Designing a nanobody against a Pseudomonas antitoxin domain

The target is the Pseudomonas Antitoxin Xre/MbcA/ParS-like toxin-binding domain-containing protein.

Target sequence: MLIEFDLNHNDAQALLHHCTEHQPSSEDFRENARLREALETLAEAINDVMSPREESPKSSETIDPQLLDAAMAIFGDKKSAVDWLSKPLRTLGAKRPRDVSIEHALTLLARIEHGFGA

Starting nanobody, numbered sequentially rather than by an antibody scheme: QVQLVESGGGSVQAGGSLRLSCAASGSIDSFAAMGWYRQAPGKQRELVAAIFMYGRTKYADFVKGRFTISRDNAKNTVYLQMNSLKPEDTAVYYCKANDIDYYDGYDGYDYWGQGTQVTVSS

In silico complex, binder last:
């Protein structure tokens, strides 16, 4: 679900502070965990807007060679590796493995290999 | 929630063949890998064979050449054809799937079947 806000800097900072300090403490540990994740997601979004970082992953014409090599080791050939790296995944918030940080994408590949590499 | 149901186990004489099936309750297209483990009494569970999303296969050294893993996406099923069976192949065989695209709260992405017994007599 996409939600958009138009916040001034002071309001964004106040909201970020609240999201960071709130600690869910209800009797339902699953609800606490879900609320904590939601607050962390919101805090990260606010931080991204307030930070002067312009280094978002671009839709790239070229996949990082390290990432491509790791995917080829699992899937067996370049075409299959590129196809998987280009597939939007729910675990990545509908982003493609090729469009997230290389550390995140390599972690995901390691989880696949660990499950069947041992 | 995906469920994996194994079938095709049973008893067979040494040198015989069995075909194991693992049917998924939903599409297997989102599984990055599926495969088979086995566990003999008193031993740790060990990988037998895996098939990855786009068809690459992997076999444990002890079964290479005798077993073949395959998948049928239309039937949401993975197969293990076991030929030239030996008494040391006697074990419970478990289907496993890794659904990297699955999200169910905070739990892991691995699914296991209940197991099917394979018994190879001399």
């Amino acid at each position: 679900m996409l939600i958009e806000f138009d916040l001034n800097h002071n309001d964004a900072q106040a909201l970020l502070h609240h999201c960071t300090e709130h600690q869910p403490s209800s009797e339902d540990f699953r609800e606490n965990a879900r609320l904590r994740e939601a607050l962390e997601t919101l805090a990260e979004a606010i931080n991204d807007v307030m930070s002067p970082r312009e280094e978002s992953p671009k839709s790239s014409e070229t996949i990082d060679p390290q990432l491509l090599d790791a995917a080829m080791a699992i899937f067996g050939d370049k075409k299959s590796a590129v196809d998987w790296l280009s597939k939007p995944l729910r675990t990545l918030g509908a982003k493609r493995p090729r469009d997230v940080s290389i550390e995140h994408a390599l972690t995901l590949l390691a989880r696949i290999e660990h499950g069947f590499g041992a | 929630q995906v469920q994996l149901v194994e079938s095709g186990g049973g008893s067979v004489q040494a040198g015989g063949s069995l075909r194991l099936s693992c049917a998924a309750s939903g599409s297997i297209d989102s599984f990055a890998a599926m495969g088979w483990y086995r566990q003999a009494p008193g031993k740790q569970r060990e990988l037998v064979a895996a098939i990855f999303m786009y068809g690459r296969t992997k076999y444990a050294d002890f079964v290479k050449g005798r077993f073949t893993i395959s998948r049928d996406n239309a039937k949401n099923t993975v197969y293990l054809q076991m030929n030239s069976l030996k008494p040391e192949d006697t074990a419970v065989y478990y289907c496993k799937a890794n659904d990297i695209d699955y999200y169910d709260g905070y739990d892991g992405y691995d699914y296991w079947g209940q197991g099917t017994q394979v018994t190879v007599s001399s």

All structures and binding outcomes here are computed, not measured.

Round 1. Problem: Is the p.Gly35Met + p.Lys58Val variant predicted to bind less well than the baseline, the best design so far? Solution: Yes, weaker binding is predicted. In the baseline, CDR1's Gly35 grazes target Phe116, while CDR2's Lys58 forms a salt bridge with target Glu113 and a hydrogen bond to the Phe116 backbone. Valine's side chain can make neither bond, and methionine may crowd the site, but the variant has no reliable pose to confirm this.

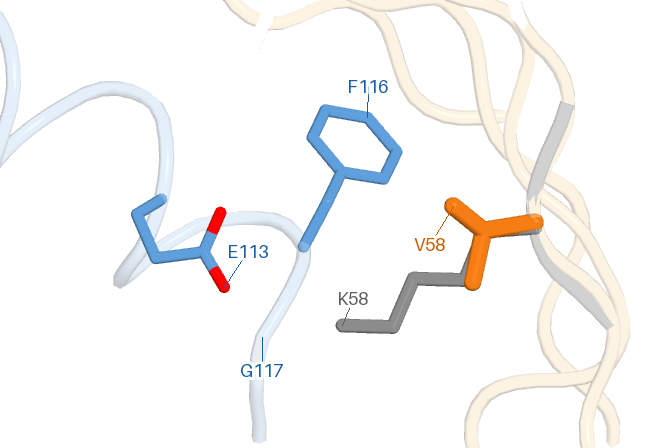
Replacement p.Lys58Val, overlaid on the earlier pose near target Glu113, Phe116 and Gly117, with the old side chain gray, the new one orange and target residues blue. Only one of the repeated predictions is pictured each time, with dashes for its possible hydrogen bonds; only those that persist from model to model count as bonds in the text.

Round 2. Problem: Is p.Phe52Lys + p.Tyr102Met worth pursuing for binding? Solution: No, it is predicted to bind worse. CDR2's Phe52 rests against target Ile74, whereas CDR3's Tyr102 has no lasting contact. A charge beside that hydrophobic side chain is a plausible cause, although the replacements come together and the new pose is uncertain.

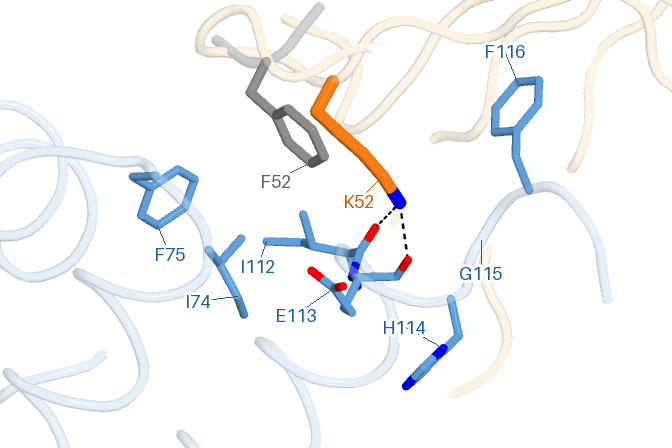
Replacement p.Phe52Lys near target Ile74, Phe75 and Ile112 through Phe116.

Round 3. Problem: Does p.Tyr54Ser + p.Tyr106Gln compromise recognition of the target? Solution: No, predicted recognition is about the same, so the baseline stays. CDR2's Tyr54 lies against target Phe75, Ser80, Asp83 and Trp84 and hydrogen-bonds to the Trp84 backbone; CDR3's Tyr106 makes no consistent contact. With no dependable pose for the variant, the contacts cannot explain why losing the ring costs so little.

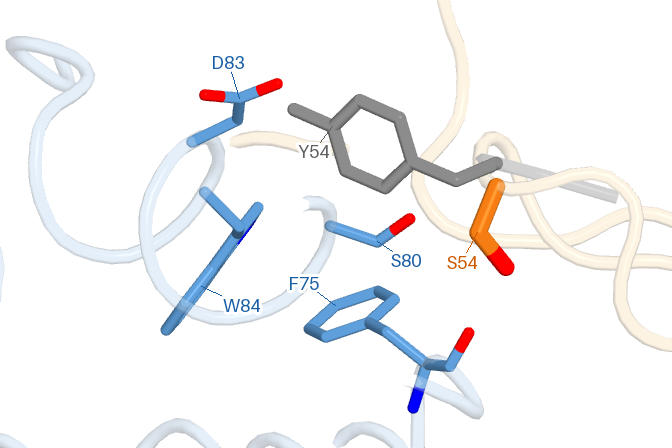
Replacement p.Tyr54Ser, overlaid on the earlier pose near target Phe75, Ser80, Asp83 and Trp84.

Round 4. Problem: Is the nanobody expected to bind better with p.Tyr54Leu? Solution: No, it is predicted to bind worse, and its placement is uncertain. Leucine is hydrophobic but lacks tyrosine's flat ring and hydroxyl. Hydrophobicity alone seems a poor match for target Phe75 and Trp84 with their polar neighbours, though the serine result rules out calling tyrosine indispensable.

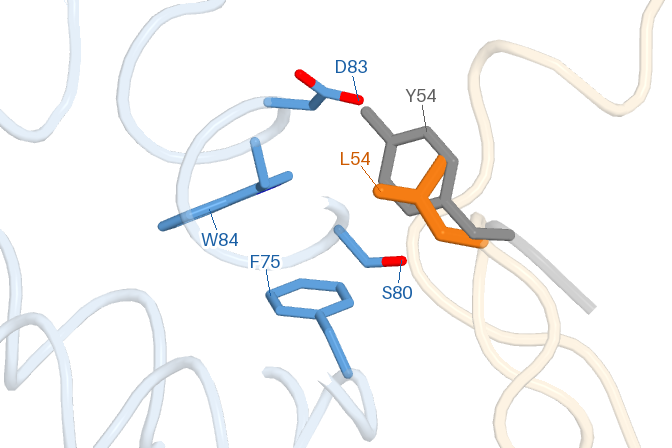
Replacement p.Tyr54Leu near target Phe75, Ser80, Asp83 and Trp84.

Round 5. Problem: Does p.Tyr54His + p.Tyr109Phe weaken the modelled interaction? Solution: Yes, it is expected to. Histidine offers a ring with shorter reach at position 54, and phenylalanine removes the hydroxyl from CDR3's Tyr109, which lies against target Arg111. No convincing pose emerges, and either replacement could be responsible.

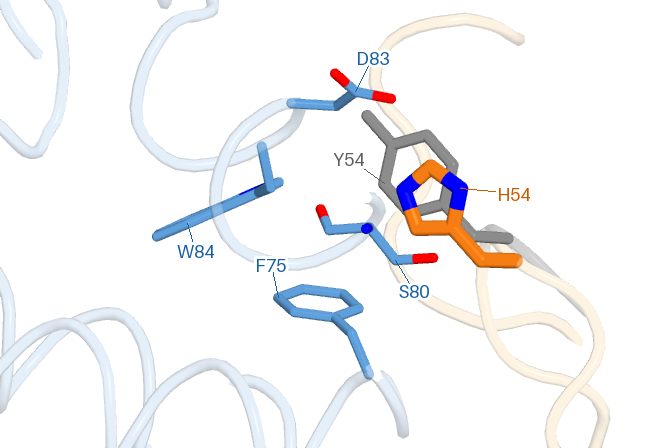
Replacement p.Tyr54His near target Phe75, Ser80, Asp83 and Trp84.

Round 6. Problem: Is the p.Ala32Gly + p.Tyr102Trp variant expected to bind less well than the baseline? Solution: No, comparable binding is predicted, and neither replacement is kept. Glycine removes the methyl group from CDR1's Ala32, which touches target Ile112, while tryptophan enlarges a CDR3 residue with no stable partner. The pose is too uncertain to show whether the larger ring finds one.

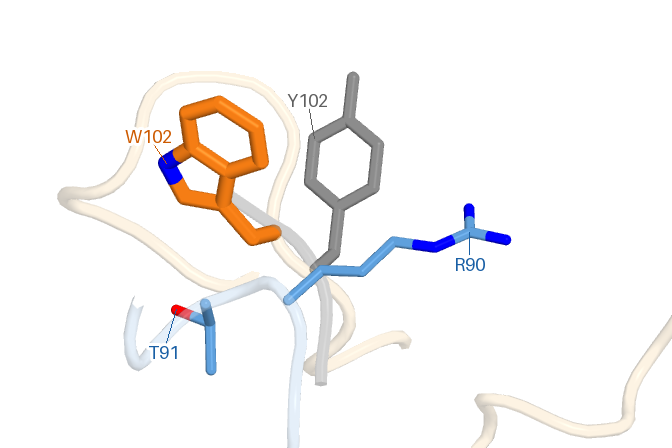
Replacement p.Tyr102Trp near target Arg90 and Thr91.

Round 7. Problem: Is p.Arg56His worth pursuing for binding? Solution: Yes, it is predicted to bind better and becomes the baseline. CDR2's Arg56 hydrogen-bonds to the backbone of target Ala73 and Ile74 and lies along Ile74, Phe75 and Gly76. Histidine keeps only the Phe75 and Gly76 packing. The pose shifts: binder Phe52 gains contact with target Phe75 and Phe116, while binder Lys58 loses its bond to the Phe116 backbone. The compact ring may permit closer hydrophobic packing that outweighs the lost bonds.

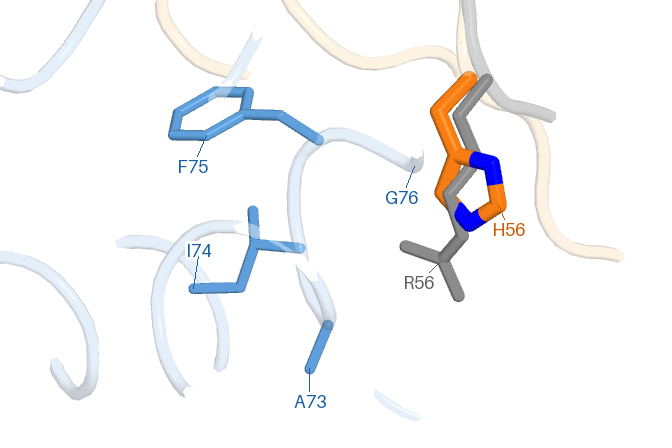
Replacement p.Arg56His beside target Ala73, Ile74, Phe75 and Gly76.

Round 8. Problem: Does p.Phe52Tyr + p.Tyr54Phe compromise recognition? Solution: Yes, predicted recognition suffers. Binder Phe52 now sits among target Ile74, Phe75, Ile112 and Phe116, where an added hydroxyl may lack a partner. Position 54 meanwhile loses the hydroxyl that probably bonds to the target's Trp84 backbone. Without a trustworthy pose, these explanations cannot be separated.

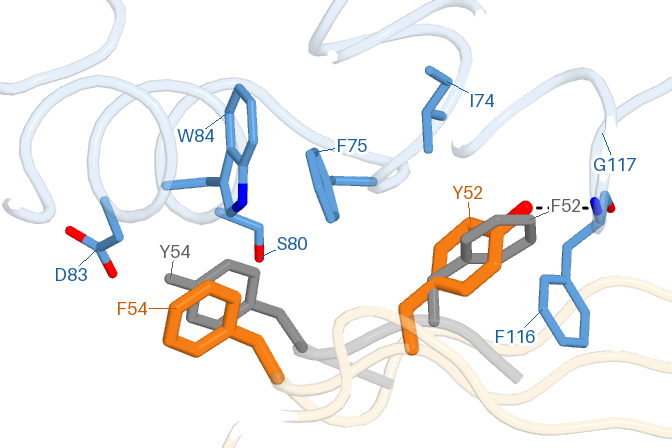
Replacements p.Phe52Tyr + p.Tyr54Phe near target Ile74, Phe75, Trp84 and Phe116.

Round 9. Problem: Is the nanobody expected to bind better with p.Tyr103Leu? Solution: No, predicted binding is about the same, and the baseline stands. CDR3's Tyr103 only brushes target Arg90 and Thr91, and leucine still brushes Arg90. Binder Phe52 loses its contact with target Phe75 at no evident cost. Position 103 appears peripheral in this design.

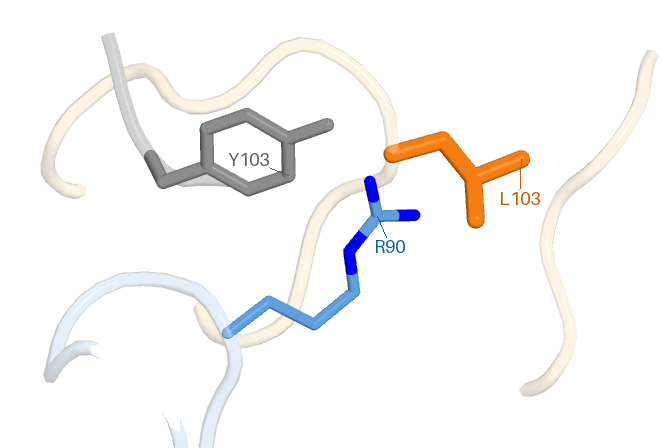
Replacement p.Tyr103Leu beside target Arg90, with the old binder overlaid on the new pose.

Round 10. Problem: Does p.Tyr54Thr weaken the modelled interaction? Solution: Yes, it is predicted to weaken greatly, with no reliable pose. Threonine has a hydroxyl but is probably too short to span the target surface from Phe75 to Trp84. Size cannot be the whole explanation, since the smaller serine is tolerated, albeit with a second replacement and on an earlier baseline.

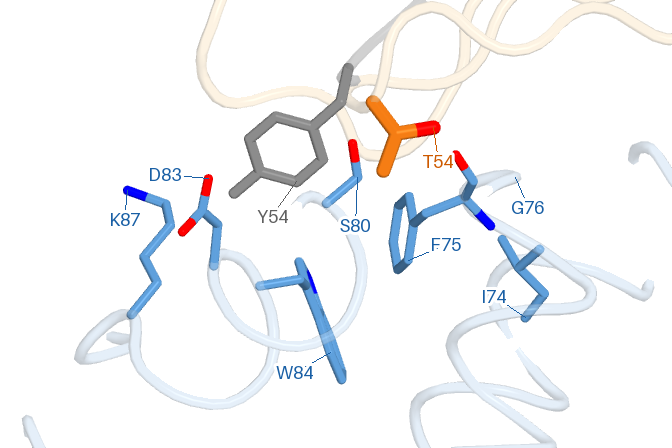
Replacement p.Tyr54Thr, overlaid on the earlier pose near target Phe75, Ser80, Asp83 and Trp84.

Round 11. Problem: Is the p.Phe52Ser + p.Asp107Glu variant predicted to bind less well than the baseline? Solution: Yes, much weaker binding is expected. Serine removes the ring from the target's hydrophobic cluster of Ile74, Phe75, Ile112 and Phe116. Glutamate merely lengthens CDR3's Asp107, which skims target Arg111. The lost ring is the likelier cause, but it is not tested alone and the pose is unresolved.

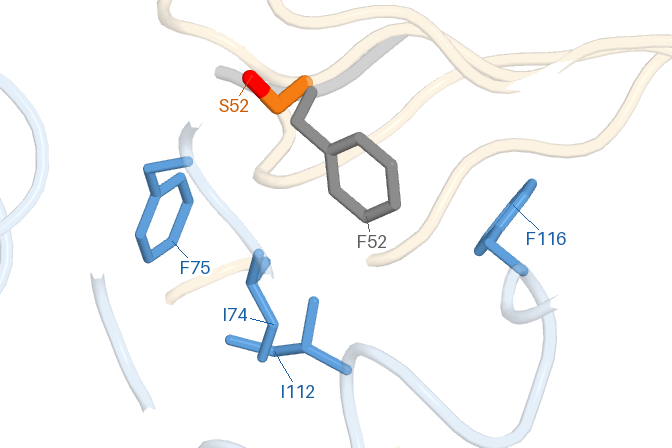
Replacement p.Phe52Ser, overlaid on the earlier pose near target Ile74, Phe75, Ile112 and Phe116.

Round 12. Problem: Is p.Phe52Tyr + p.Ala97Pro worth pursuing for binding? Solution: No, it is expected to bind worse, and no dependable pose is found. Tyrosine again brings a hydroxyl to the hydrophobic cluster. Proline could also distort the base of CDR3, where Ala97 lightly touches target Phe116, so the tyrosine's own effect remains unknown.

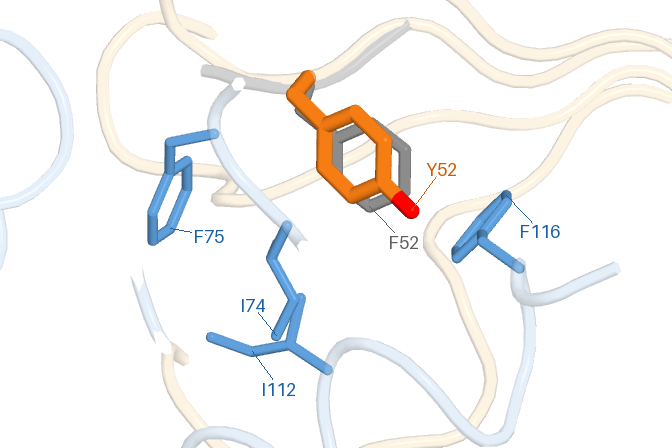
Replacement p.Phe52Tyr, overlaid on the earlier pose near target Ile74, Phe75, Ile112 and Phe116.

Round 13. Problem: Does p.Asp107Lys compromise recognition? Solution: No, predicted recognition is essentially unaffected, and the baseline stays. Lysine gives up aspartate's faint contact with target Arg111, and binder Phe52 loses touch with target Phe75. Tolerance of a charge reversal suggests that this CDR3 side chain contributes little here.

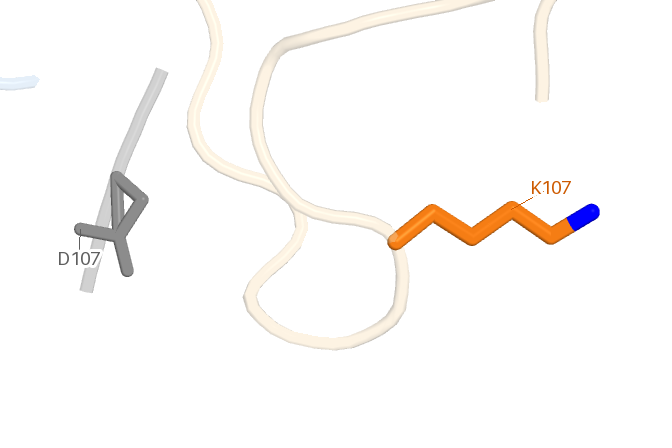
Replacement p.Asp107Lys, with the old binder overlaid on the new pose and no target residue close enough to draw.

Round 14. Problem: Is the nanobody expected to bind better with p.Ala32Asp + p.Asp104Tyr? Solution: Yes, it is predicted to, and both replacements enter the baseline. Asp32 retains alanine's packing against target Ile112 and adds a hydrogen bond to target Trp84, whose ring NH suits a carboxylate. Binder His56 gains a bond to the target backbone at Ile74, and binder Asn98 gains bonds to it at Arg111 and Ile112. CDR3's position 104 has no persistent contact before or after, so Asp32 is the more visible contributor, though not an isolated one.

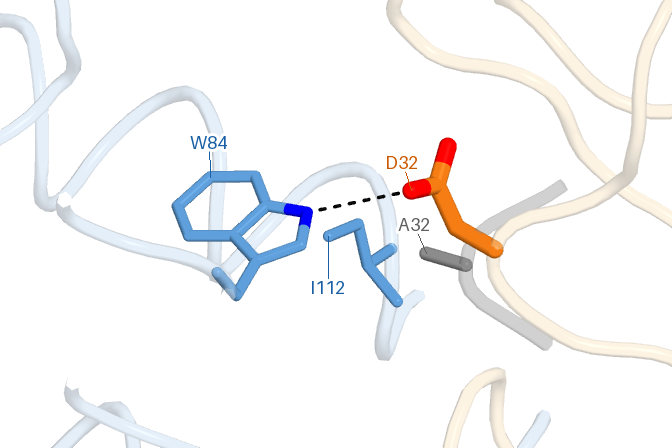
Replacement p.Ala32Asp beside target Trp84 and Ile112, with the old binder overlaid on the new pose.

Round 15. Problem: Does p.Ala33Asn + p.His56Arg weaken the modelled interaction? Solution: Yes, a large weakening is predicted. Asparagine puts a bigger, polar group where CDR1's Ala33 meets target Phe116. Arginine undoes the round 7 replacement, removing the histidine that lies against target Phe75 and Gly76 and bonds to the Ile74 backbone. Both may hurt, but the variant cannot be placed reliably.

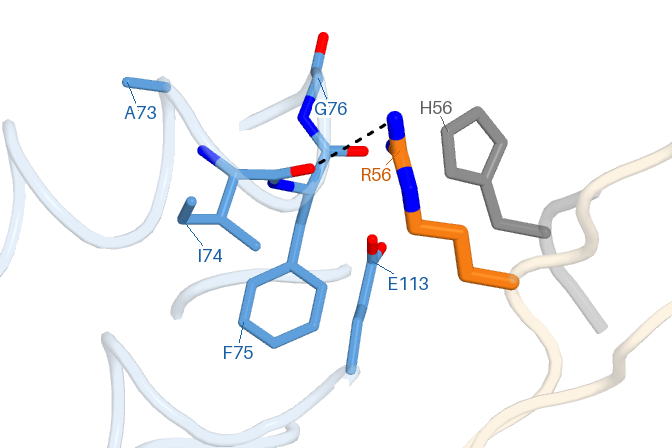
Replacement p.His56Arg near target Ala73 through Gly76 and Glu113.

Round 16. Problem: Is the p.Met34Val + p.Asn98Leu variant expected to bind less well than the baseline? Solution: No, better binding is predicted, and both replacements are kept. CDR1's position 34 only grazes target Phe116, before and after. In CDR3, Leu98 gives up asparagine's bonds to the target backbone and extends its packing from Ile112 to Arg111 and Phe116. The pose shifts, and target Arg111 gains a salt bridge with binder Asp110 and a hydrogen bond with the binder's Asp107 backbone. Lost are the binder-to-target contacts of His56 with the Ile74 backbone, Lys58 with Glu113, and Ile100 with Trp84. Leucine plausibly suits this hydrophobic surface, although valine may share the credit.

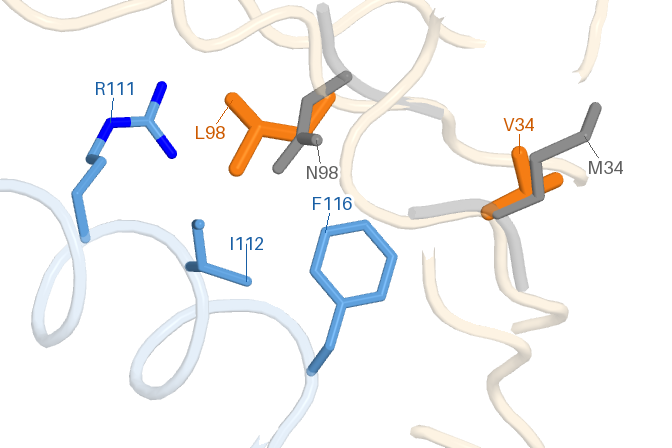
Replacements p.Met34Val + p.Asn98Leu near target Arg111, Ile112 and Phe116, with the old binder overlaid on the new pose.

The best design overall carries p.Ala32Asp + p.Met34Val + p.Arg56His + p.Asn98Leu + p.Asp104Tyr. It is predicted to bind far better than the starting nanobody, with a confidently modelled interface.

Final sequence: QVQLVESGGGSVQAGGSLRLSCAASGSIDSFDAVGWYRQAPGKQRELVAAIFMYGHTKYADFVKGRFTISRDNAKNTVYLQMNSLKPEDTAVYYCKALDIDYYYGYDGYDYWGQGTQVTVSS

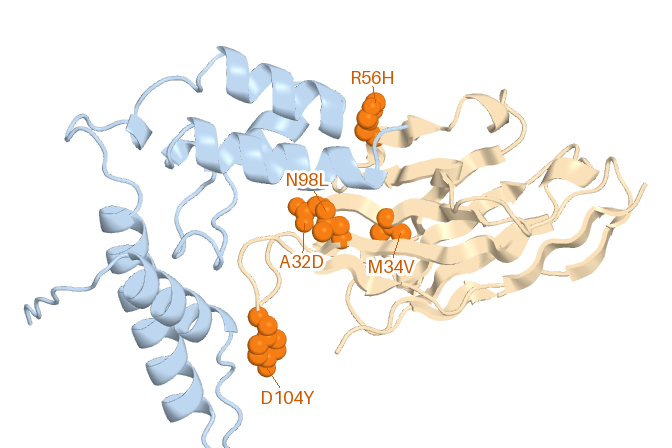
The final complex, with the target pale blue, the binder pale orange and side chains that differ from the start as orange spheres.

The predictions favor a binder that covers target Ile74, Phe75, Ile112 and Phe116 with nonpolar side chains. Binder Phe52 and Leu98 do this, while Ala33, Leu47 and Ala50 help surround Phe116 and Ile100 meets target Leu108 and Ile112. The predictions also favor tyrosine at binder position 54 against target Phe75 and Trp84, and histidine over arginine at 56.

Polar partners complete the favored interface: binder Asp32 for target Trp84, Asp101 for Arg90, Asp110 for Arg111, and Tyr37 for the Gly115 backbone. Of these, only Asp32 is varied, so the others rest on modelled contacts alone. Binder positions 103 and 107 appear tolerant on the baseline where they are tested.

The predictions argue against leucine or threonine at binder position 54 and, less directly because the replacements are paired, against polar or charged groups at 33 and 52. They also suggest that a hydrogen bond is worth giving up when better hydrophobic packing takes its place.